This nanobody starts out resting on one face of its target, a nucleotidyltransferase substrate-binding family protein, or possibly one domain of it. The face is built from a helix near the target's N-terminus, a second helix near its C-terminus, and the loose ends beside them. It is rich in acid (D5, D12, E121, E122, E126), with greasy patches at M1, L128, I129 and W134.

Target sequence: MKKLDNFANCLDILKQADFELADSNDIYRMGVVGQFNLTFELAWKALQEVLRMHGVEGAETGSPREILQVGYKVGFVNDSSVWLLMLKKRNTSIHIYNEEEIDELIVFIRDSFIPAFTDLEETLQEKLIEVDEW
Starting binder sequence: QVQLQESGGGLVQAGGSLRLSCAVSGSFVHRAFLGWYRQAPGKQREFVASITFTGRTKYRDSVKGRFTISRDNAKNTVYLQMNSLKPEDTAVYYCNAVRYSSSSESGVQRYWGQGTQVTVSS

The predicted pose of the binder on its target:
Amino acid sequence: MKKLDNFANCLDILKQADFELADSNDIYRMGVVGQFNLTFELAWKALQEVLRMHGVEGAETGSPREILQVGYKVGFVNDSSVWLLMLKKRNTSIHIYNEEEIDELIVFIRDSFIPAFTDLEETLQEKLIEVDEW
Amino acid sequence: QVQLQESGGGLVQAGGSLRLSCAVSGSFVHRAFLGWYRQAPGKQREFVASITFTGRTKYRDSVKGRFTISRDNAKNTVYLQMNSLKPEDTAVYYCNAVRYSSSSESGVQRYWGQGTQVTVSS
């Protein structure tokens, strides 16, 4: 599935962010925010495709919120509160230039969002491999 | 090309310990699920343990508490620490790596090592 590969590759880039540099370089930290937003878009689209491949109802169309809710209902998404916070931060990040809000977002990306993305990538890969068969 | 190389097998007395290692070549390993299987003569290959790239593990019930799987992503290596060995643990142990990739026709890439013999004498 190409969407899972795209998500995984984008997440790898985000994981390699230099968070020390993001503290001291305004262009670089906005680059981290941009990478987060792209990774989030690829994540829920990968989730949608894996849900569709497993015949999960409600996955054919929908907003990011609807797809995340379906994913949570069927156990593909483990921590719905973190994912809803991501959605909120993604929706507001393109309209906010407040330095304190961006600094807060960078901390969430490092400490909460990257781990949640990593858990989703693993779960989606497991659903495609059926790990119990190995 | 992905290659898996097991080491660390041998002869040990019951109650003893062994540590198996499996080196995985290439860039495959960082998103791969890794595992150990075993096969005794005249028996089917059976699952022993697995570990995901975030460190989640599964074990065959008969080895829980005695065997520990771990991985070192920097060295591209998976380990199986085997403690309190019993004669029924005697088998060829195989390292396994599996990953999803859209470049594969089936989407699933599986690779096996050549195996290492573990013999537990009573």
């Amino acid at each position: 599935m190409k969407k899972l590969d795209n998500f995984a590759n984008c997440l790898d880039i985000l994981k390699q962010a230099d968070f020390e540099l993001a503290d001291s370089n305004d262009i670089y930290r906005m680059g981290v925010v941009g990478q987060f937003n792209l990774t989030f878009e690829l994540a829920w689209k990968a989730l949608q495709e894996v849900l569709r491949m497993h015949g999960v109802e409600g996955a054919e169309t929908g907003s990011p919120r609807e797809i995340l809710q379906v994913g949570y209902k069927v156990g593909f998404v483990n921590d719905s509160s973190v994912w809803l916070l991501m959605l909120k931060k993604r929706n507001t990040s393109i309209h906010i230039y407040n330095e304190e809000e961006i600094d807060e977002l960078i901390v969430f990306i490092r400490d909460s969002f990257i781990p949640a993305f990593t858990d989703l990538e693993e779960t989606l890969q497991e659903k495609l491999i059926e790990v119990d068969e190995w | 090309q992905v290659q898996l190389q097991e080491s660390g097998g041998g002869l040990v007395q019951a109650g003893g310990s062994l540590r198996l290692s499996c080196a995985v070549s290439g860039s495959f390993v960082h998103r791969a699920f890794l595992g150990w299987y075993r096969q005794a003569p005249g028996k089917q290959r059976e699952f022993v343990a697995s570990i995901t790239f975030t460190g989640r593990t599964k074990y065959r019930d008969s080895v829980k508490g005695r065997f520990t799987i771990s991985r070192d992503n920097a060295k591209n290596t998976v380990y199986l620490q085997m403690n309190s060995l019993k004669p029924e643990d005697t088998a060829v142990y195989y390292c396994n790596a599996v990953r999803y990739s859209s470049s594969s026709e089936s989407g699933v890439q599986r690779y096996w090592g050549q195996g290492t013999q573990v013999t537990v004498s009573s």

Residues are numbered sequentially along each chain, not by an antibody scheme. In the starting design, all three binding loops take part. In CDR1, the binder's R31 pairs with D12 of the target and F33 lies over the C-terminal helix. In CDR2, T52, T54 and R56 all engage E122. In CDR3, V98 and Y100 cover greasy surface while S102 hydrogen-bonds to D5. Both the structures and the outcomes below are computed estimates, and only experiments could confirm them.

## Position 110: arginine to proline

Problem: R110 sits late in the binder's CDR3, where its side chain rests against the target's W134. The change is R to P at position 110. Is this variant predicted to bind worse than the current lead, which is still the starting design?

Solution: Yes, far worse by prediction, so the current lead stays as it was. The model finds no placement it can trust for P110, so its new contacts can't be read. One plausible reason is that proline is short and rigid, and cannot replace arginine's long reach over the tryptophan.

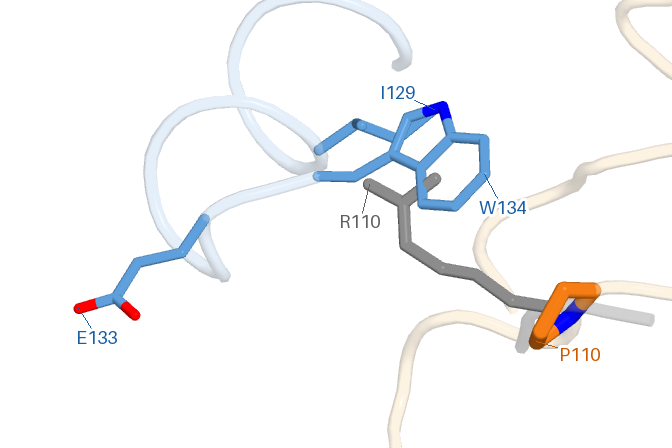
R to P at position 110, old side chain gray and new one orange, with target residues I129, E133 and W134 in blue. Here and below, any dashes link polar atoms that lie close in one sampled model; the description keeps to bonds found in a majority of the models.

## Position 53: phenylalanine to tyrosine

Problem: F53, in CDR2, lies against E121 and E122 of the target. The change is F to Y at position 53, which adds a hydroxyl to the same ring. What does it do to predicted affinity for the target?

Solution: It raises it, and the variant becomes the current lead. The side chain of Y53 now hydrogen-bonds to E121 and to the backbone of E122, its own backbone bonds to E122, and the ring also touches T118. Three binder residues, F33, S50 and V98, lose contact with W134 in this model. The likely gain is a polar group facing an acidic, polar surface.

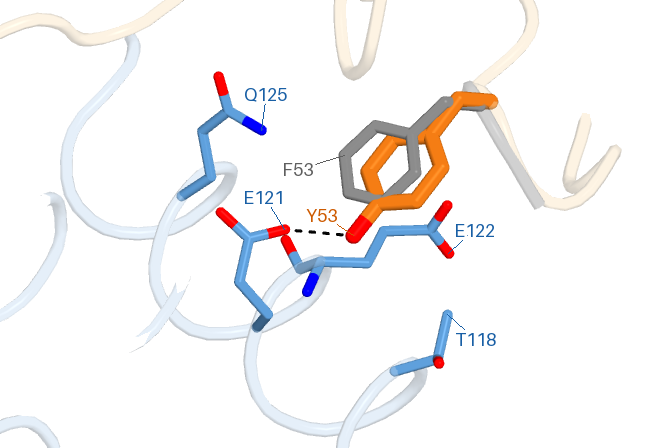
F to Y at position 53, with target residues T118, E121, E122 and Q125.

## Position 105: glutamate to glycine

Problem: E105 sits in CDR3 but makes no lasting contact with the target. The change is E to G at position 105, removing a charged side chain. Is it tolerated without loss of predicted affinity?

Solution: Yes, it is tolerated, with predicted affinity about the same. It brings no gain, so the current lead keeps E105. G105 doesn't touch the target either. Two contacts elsewhere disappear, H30 with D12 and Y53 with T118, yet the outcome hardly moves. A residue that points away from the target probably has little direct say in binding.

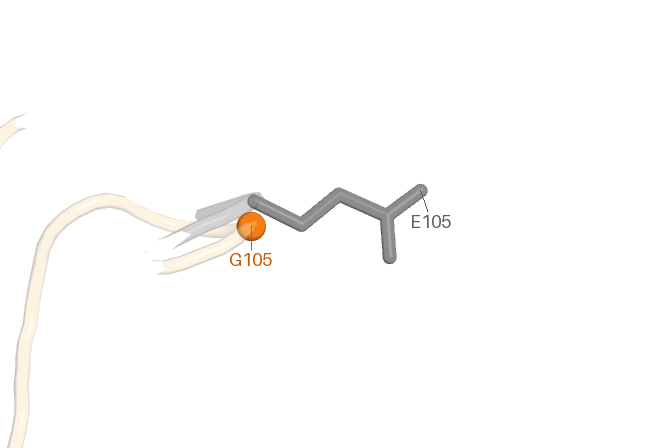
E to G at position 105, where no target residue is close enough to be drawn.

## Position 99: arginine to glycine

Problem: R99, in CDR3, only grazes Q125 and I129 on the target's C-terminal helix. The change is R to G at position 99, which strips the side chain away. Is this variant predicted to bind worse than the current lead?

Solution: Yes, worse by prediction, and the current lead is kept. The contacts don't explain it, since G99 grazes the same two residues. Perhaps some side-chain bulk is useful here even without a firm contact.

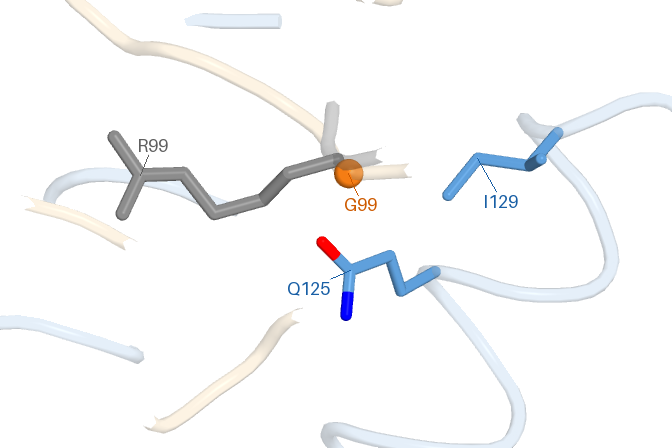
R to G at position 99, with target residues Q125 and I129.

## Position 99: arginine to tyrosine

Problem: The same R99, lightly touching Q125 and I129, is replaced by an aromatic residue. The change is R to Y at position 99. What does it do to predicted affinity?

Solution: It raises it, and Y99 is carried forward in the new current lead. Y99 itself still only skims Q125 and I129, but nearby Y53 gains a hydrogen bond to Q125. A large ring may suit this mixed polar and greasy spot better than a charge, though the direct contacts alone don't prove it.

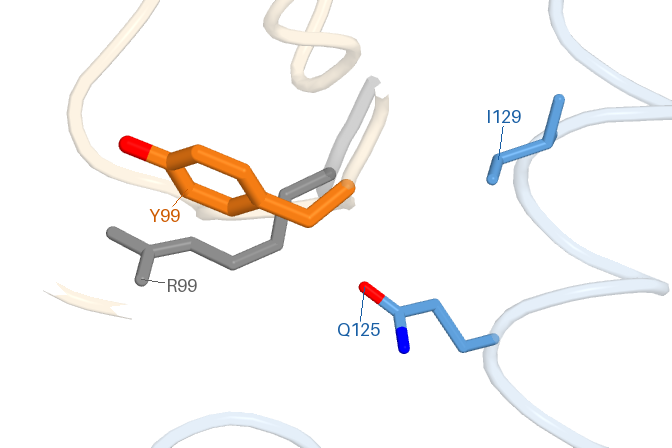
R to Y at position 99, with target residues Q125 and I129.

## Position 31: arginine to tyrosine

Problem: R31, in CDR1, forms salt bridges with D12 and E121, touches A8, and hydrogen-bonds to Q125 through its backbone. The change is R to Y at position 31. Is it tolerated without loss of predicted affinity?

Solution: No, a large loss is predicted, and the current lead keeps R31. The model gives no dependable placement for Y31, so its contacts stay unknown. The likely cost is charge: tyrosine is neutral and can't form salt bridges with the two acids.

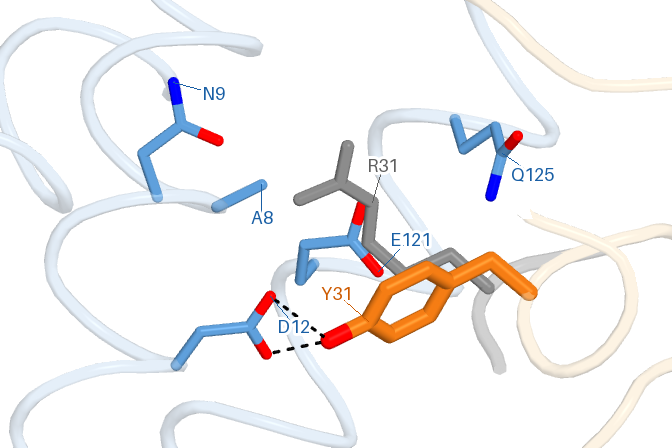
R to Y at position 31, with target residues A8, N9, D12, E121 and Q125.

## Position 101: serine to arginine

Problem: S101, in CDR3, comes only marginally close to D5 on the target's N-terminal helix. The change is S to R at position 101, swapping a small side chain for a long, positive one. Is this variant predicted to bind worse than the current lead?

Solution: No, it is predicted to bind better, and it becomes the current lead. R101 lies against D5, forms a salt bridge with it, and hydrogen-bonds to N9. Y100 gives up its side-by-side contact with Q125 but keeps its backbone hydrogen bond there. Opposite charges meeting is the likely benefit.

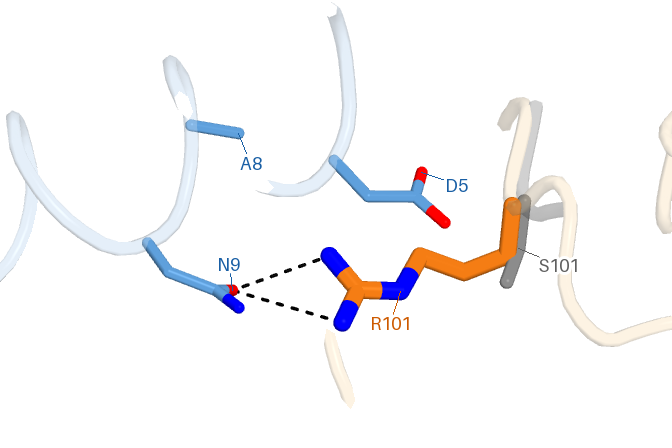
S to R at position 101, with target residues D5, A8 and N9.

## Position 53: tyrosine to phenylalanine

Problem: Y53 now touches T118 and E122, and its side chain hydrogen-bonds to E121, Q125 and the backbone of E122. Its own backbone also bonds to E122. The change is Y to F at position 53, removing the hydroxyl in the present background. What does it do to predicted affinity?

Solution: It lowers it, so the current lead keeps Y53. F53 still lies against T118, E121 and E122 and keeps the backbone bond, but every side-chain hydrogen bond is gone. R101 also loses its contacts with D5 and N9. The missing hydroxyl is the likely root, as phenylalanine has no polar group to offer.

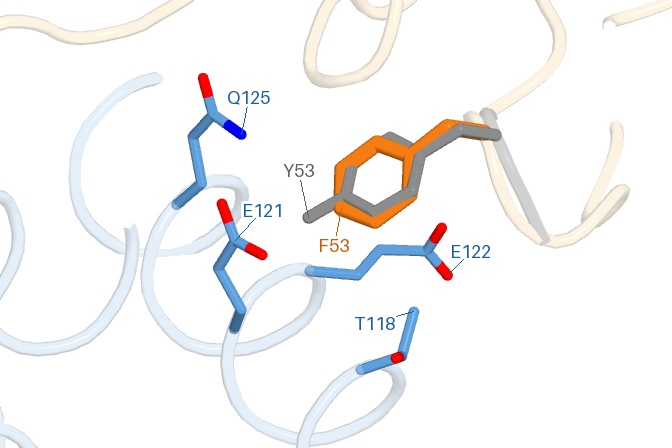
Y to F at position 53, with target residues T118, E121, E122 and Q125.

## Position 98: valine to tyrosine

Problem: V98, at the start of CDR3, nestles against I129 and W134. The change is V to Y at position 98, a much larger side chain. Is it tolerated without loss of predicted affinity?

Solution: No, predicted affinity falls heavily, and the current lead stays. Y98 keeps I129 but loses W134. Y100 picks up contacts with Q125 and I129, while R101 loses its salt bridge with D5. A bulky ring is probably too big for a spot that a compact, greasy valine fills.

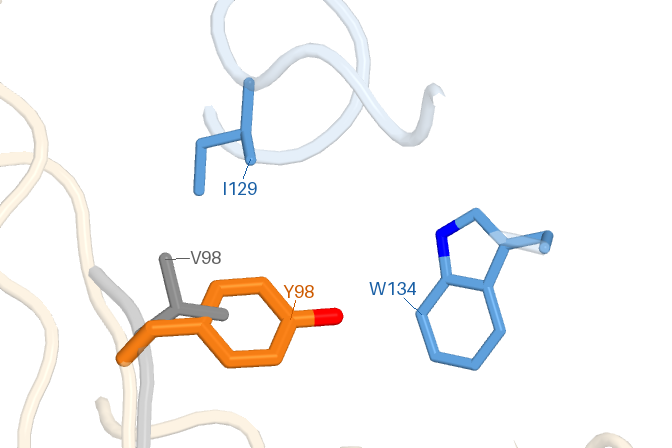
V to Y at position 98, with target residues I129 and W134.

## Position 52: threonine to histidine

Problem: T52, in CDR2, touches E122 and hydrogen-bonds to it. The change is T to H at position 52, replacing a small polar side chain with a ring. Is this variant predicted to bind worse than the current lead?

Solution: Yes, far worse by prediction, and the current lead is unchanged. No reliable placement emerges for H52, so its contacts can't be described. Size is a reasonable suspect, since histidine is considerably larger than threonine.

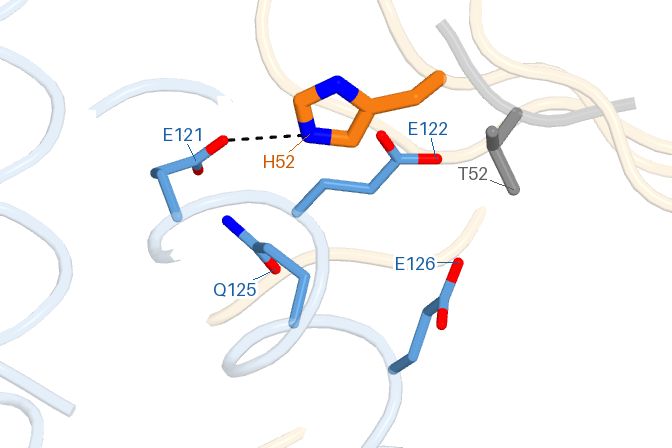
T to H at position 52, with target residues E121, E122, Q125 and E126.

## Position 56: arginine to threonine

Problem: R56, in CDR2, forms salt bridges with both E122 and E126. The change is R to T at position 56, which removes the positive charge. What does it do to predicted affinity?

Solution: It lowers it, and R56 stays in the current lead. T56 has only a faint contact with E122, and R101 loses its contacts with D5 and N9 as well. The likely reason is that a neutral, short side chain can't answer two acids.

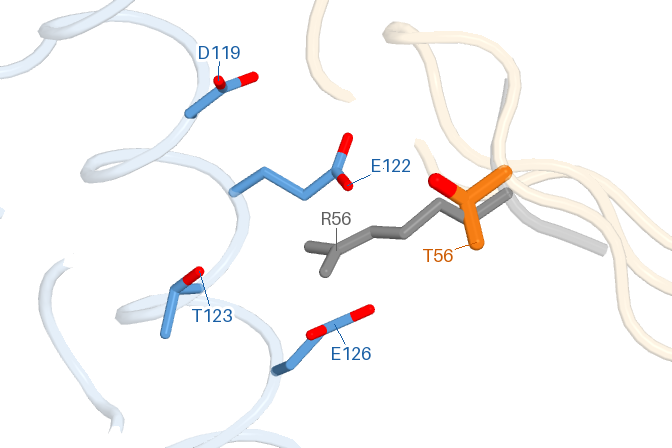
R to T at position 56, with target residues D119, E122, T123 and E126.

## Position 35: glycine to glutamate

Problem: G35 lies in CDR1 and has no lasting contact with the target. The change is G to E at position 35, adding a large negative side chain. Is it tolerated without loss of predicted affinity?

Solution: No, predicted affinity drops, and the current lead keeps G35. E35 doesn't reach the target either. Elsewhere, Y100 gains contact with Q125 while R101 loses its salt bridge with D5. The harm may be indirect, from fitting a bulky charge where glycine had no side chain.

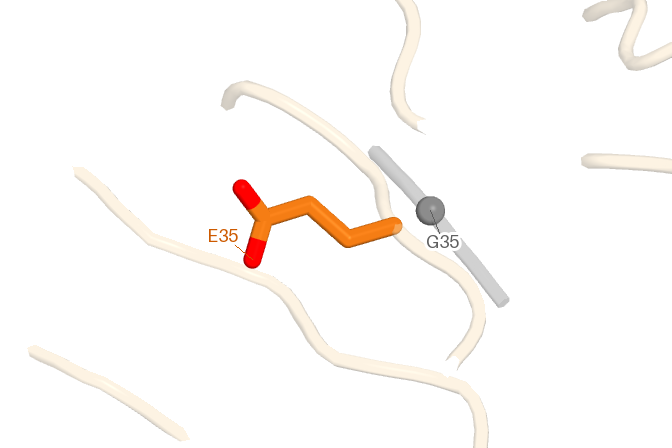
G to E at position 35, where no target residue is close enough to be drawn.

## Position 101: arginine to lysine

Problem: R101 lies against D5, forms a salt bridge with it, and hydrogen-bonds to N9. The change is R to K at position 101, which keeps the positive charge. Is this variant predicted to bind worse than the current lead?

Solution: Yes, worse by prediction, so R101 remains. K101 only brushes D5 and loses both the salt bridge and the bond to N9. K58 gains a salt bridge with E126 and Y100 gains contact with Q125, but the prediction still falls. Charge alone seems insufficient; arginine's broader head group can serve several polar partners at once.

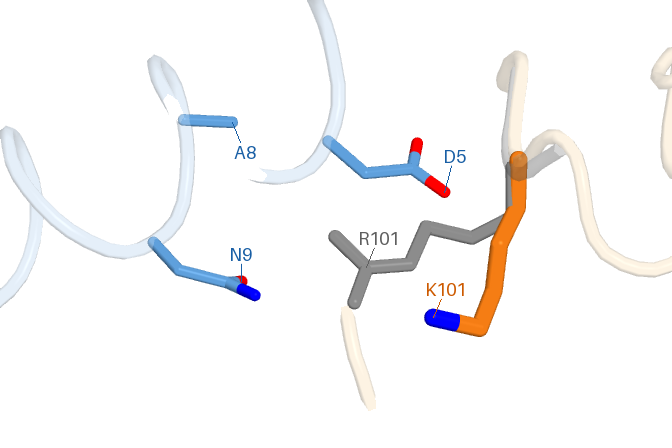
R to K at position 101, with target residues D5, A8 and N9.

## Position 31: arginine to leucine

Problem: R31 still bridges D12 and E121, touches A8, and bonds to Q125 through its backbone. The change is R to L at position 31, a greasy side chain of moderate size. What does it do to predicted affinity?

Solution: It lowers it, and the current lead keeps R31. L31 retains only the backbone hydrogen bond to Q125. K58 gains a salt bridge with E126, which doesn't rescue the prediction. As with tyrosine here, the lost positive charge is the likely cost.

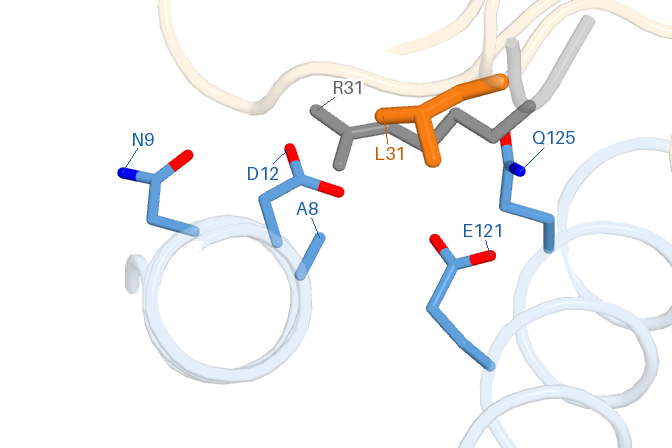
R to L at position 31, with target residues A8, N9, D12, E121 and Q125.

## Position 100: tyrosine to histidine

Problem: Y100, in CDR3, touches M1 and L128. Its side chain hydrogen-bonds to the backbone of M1, and its own backbone bonds to Q125. The change is Y to H at position 100. Is it tolerated without loss of predicted affinity?

Solution: No, a large loss is predicted, and the current lead keeps Y100. H100 retains all of those contacts and adds Q125, so its own contacts don't explain the drop. R101, however, loses its contact and salt bridge with D5, and histidine's smaller, more polar ring may suit greasy M1 and L128 less well.

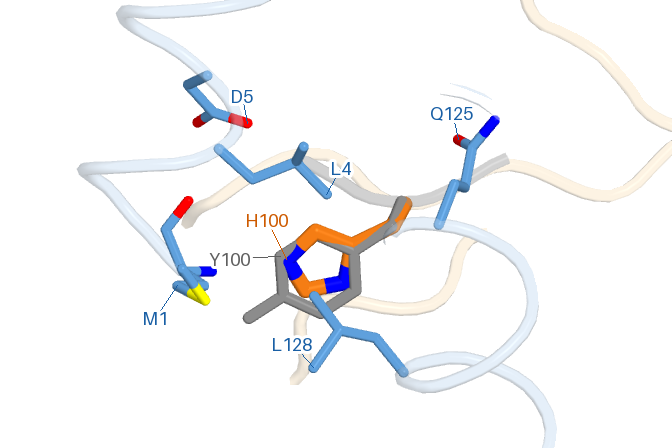
Y to H at position 100, with target residues M1, L4, D5, Q125 and L128.

## Position 100: tyrosine to phenylalanine

Problem: Y100 is again the residue in question, with its contacts to M1 and L128 and its hydrogen bonds to M1 and Q125. The change is Y to F at position 100, which keeps the ring and drops the hydroxyl. Is this variant predicted to bind worse than the current lead?

Solution: Yes, worse by prediction, and the current lead stands. F100 touches M1, Q125 and L128 and keeps the backbone bond to Q125, but loses the side-chain bond to M1. R101 also lets go of D5 and N9. The missing hydroxyl probably matters, though the two losses can't be separated.

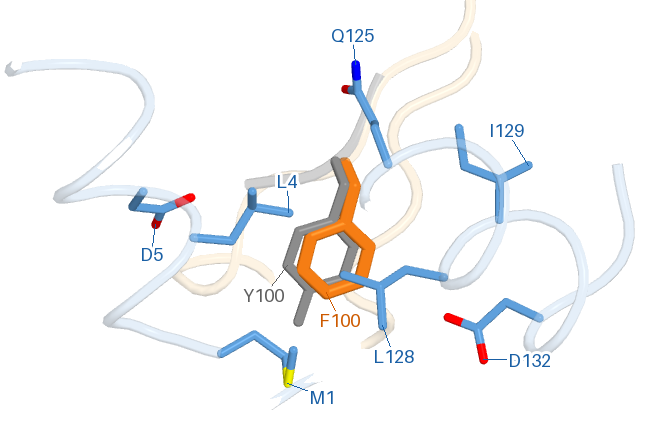
Y to F at position 100, with target residues M1, L4, D5, Q125, L128, I129 and D132.

## The best design and what the target wants

The overall best design carries Y53, Y99 and R101 together, and is predicted to bind far better than the starting design.

Final binder sequence: QVQLQESGGGLVQAGGSLRLSCAVSGSFVHRAFLGWYRQAPGKQREFVASITYTGRTKYRDSVKGRFTISRDNAKNTVYLQMNSLKPEDTAVYYCNAVYYRSSSESGVQRYWGQGTQVTVSS

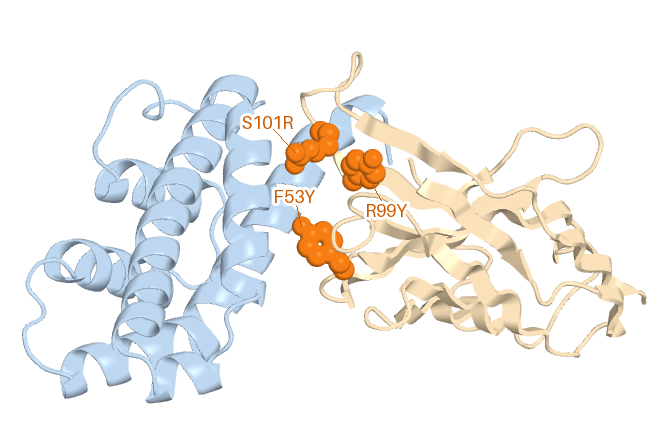
The whole final complex, target pale blue and binder pale orange, with the side chains that differ from the start shown as orange spheres.

The predictions favor positive charge facing this target's acids. Arginine is preferred at position 31, near D12 and E121; at 56, near E122 and E126; and at 101, near D5 and N9. Neutral replacements at 31 and 56 are predicted to cost affinity, and at 101 arginine is favored over both serine and lysine.

They also favor tyrosine where a ring and a hydroxyl can work together. At 53, tyrosine beats phenylalanine in both backgrounds tried. At 100, neither phenylalanine nor histidine replaces it. At 99, tyrosine is favored over arginine and glycine is not, though the contacts leave the reason open.

Small side chains look best at 98, where valine meets I129 and W134, and at 52, where threonine meets E122. Large rings there are predicted to be costly. Proline at 110 and glutamate at 35 are also best avoided, while 105 appears indifferent to losing its side chain. F33, T54 and S102 make contacts too, but no change was tried there, so their importance remains an open question.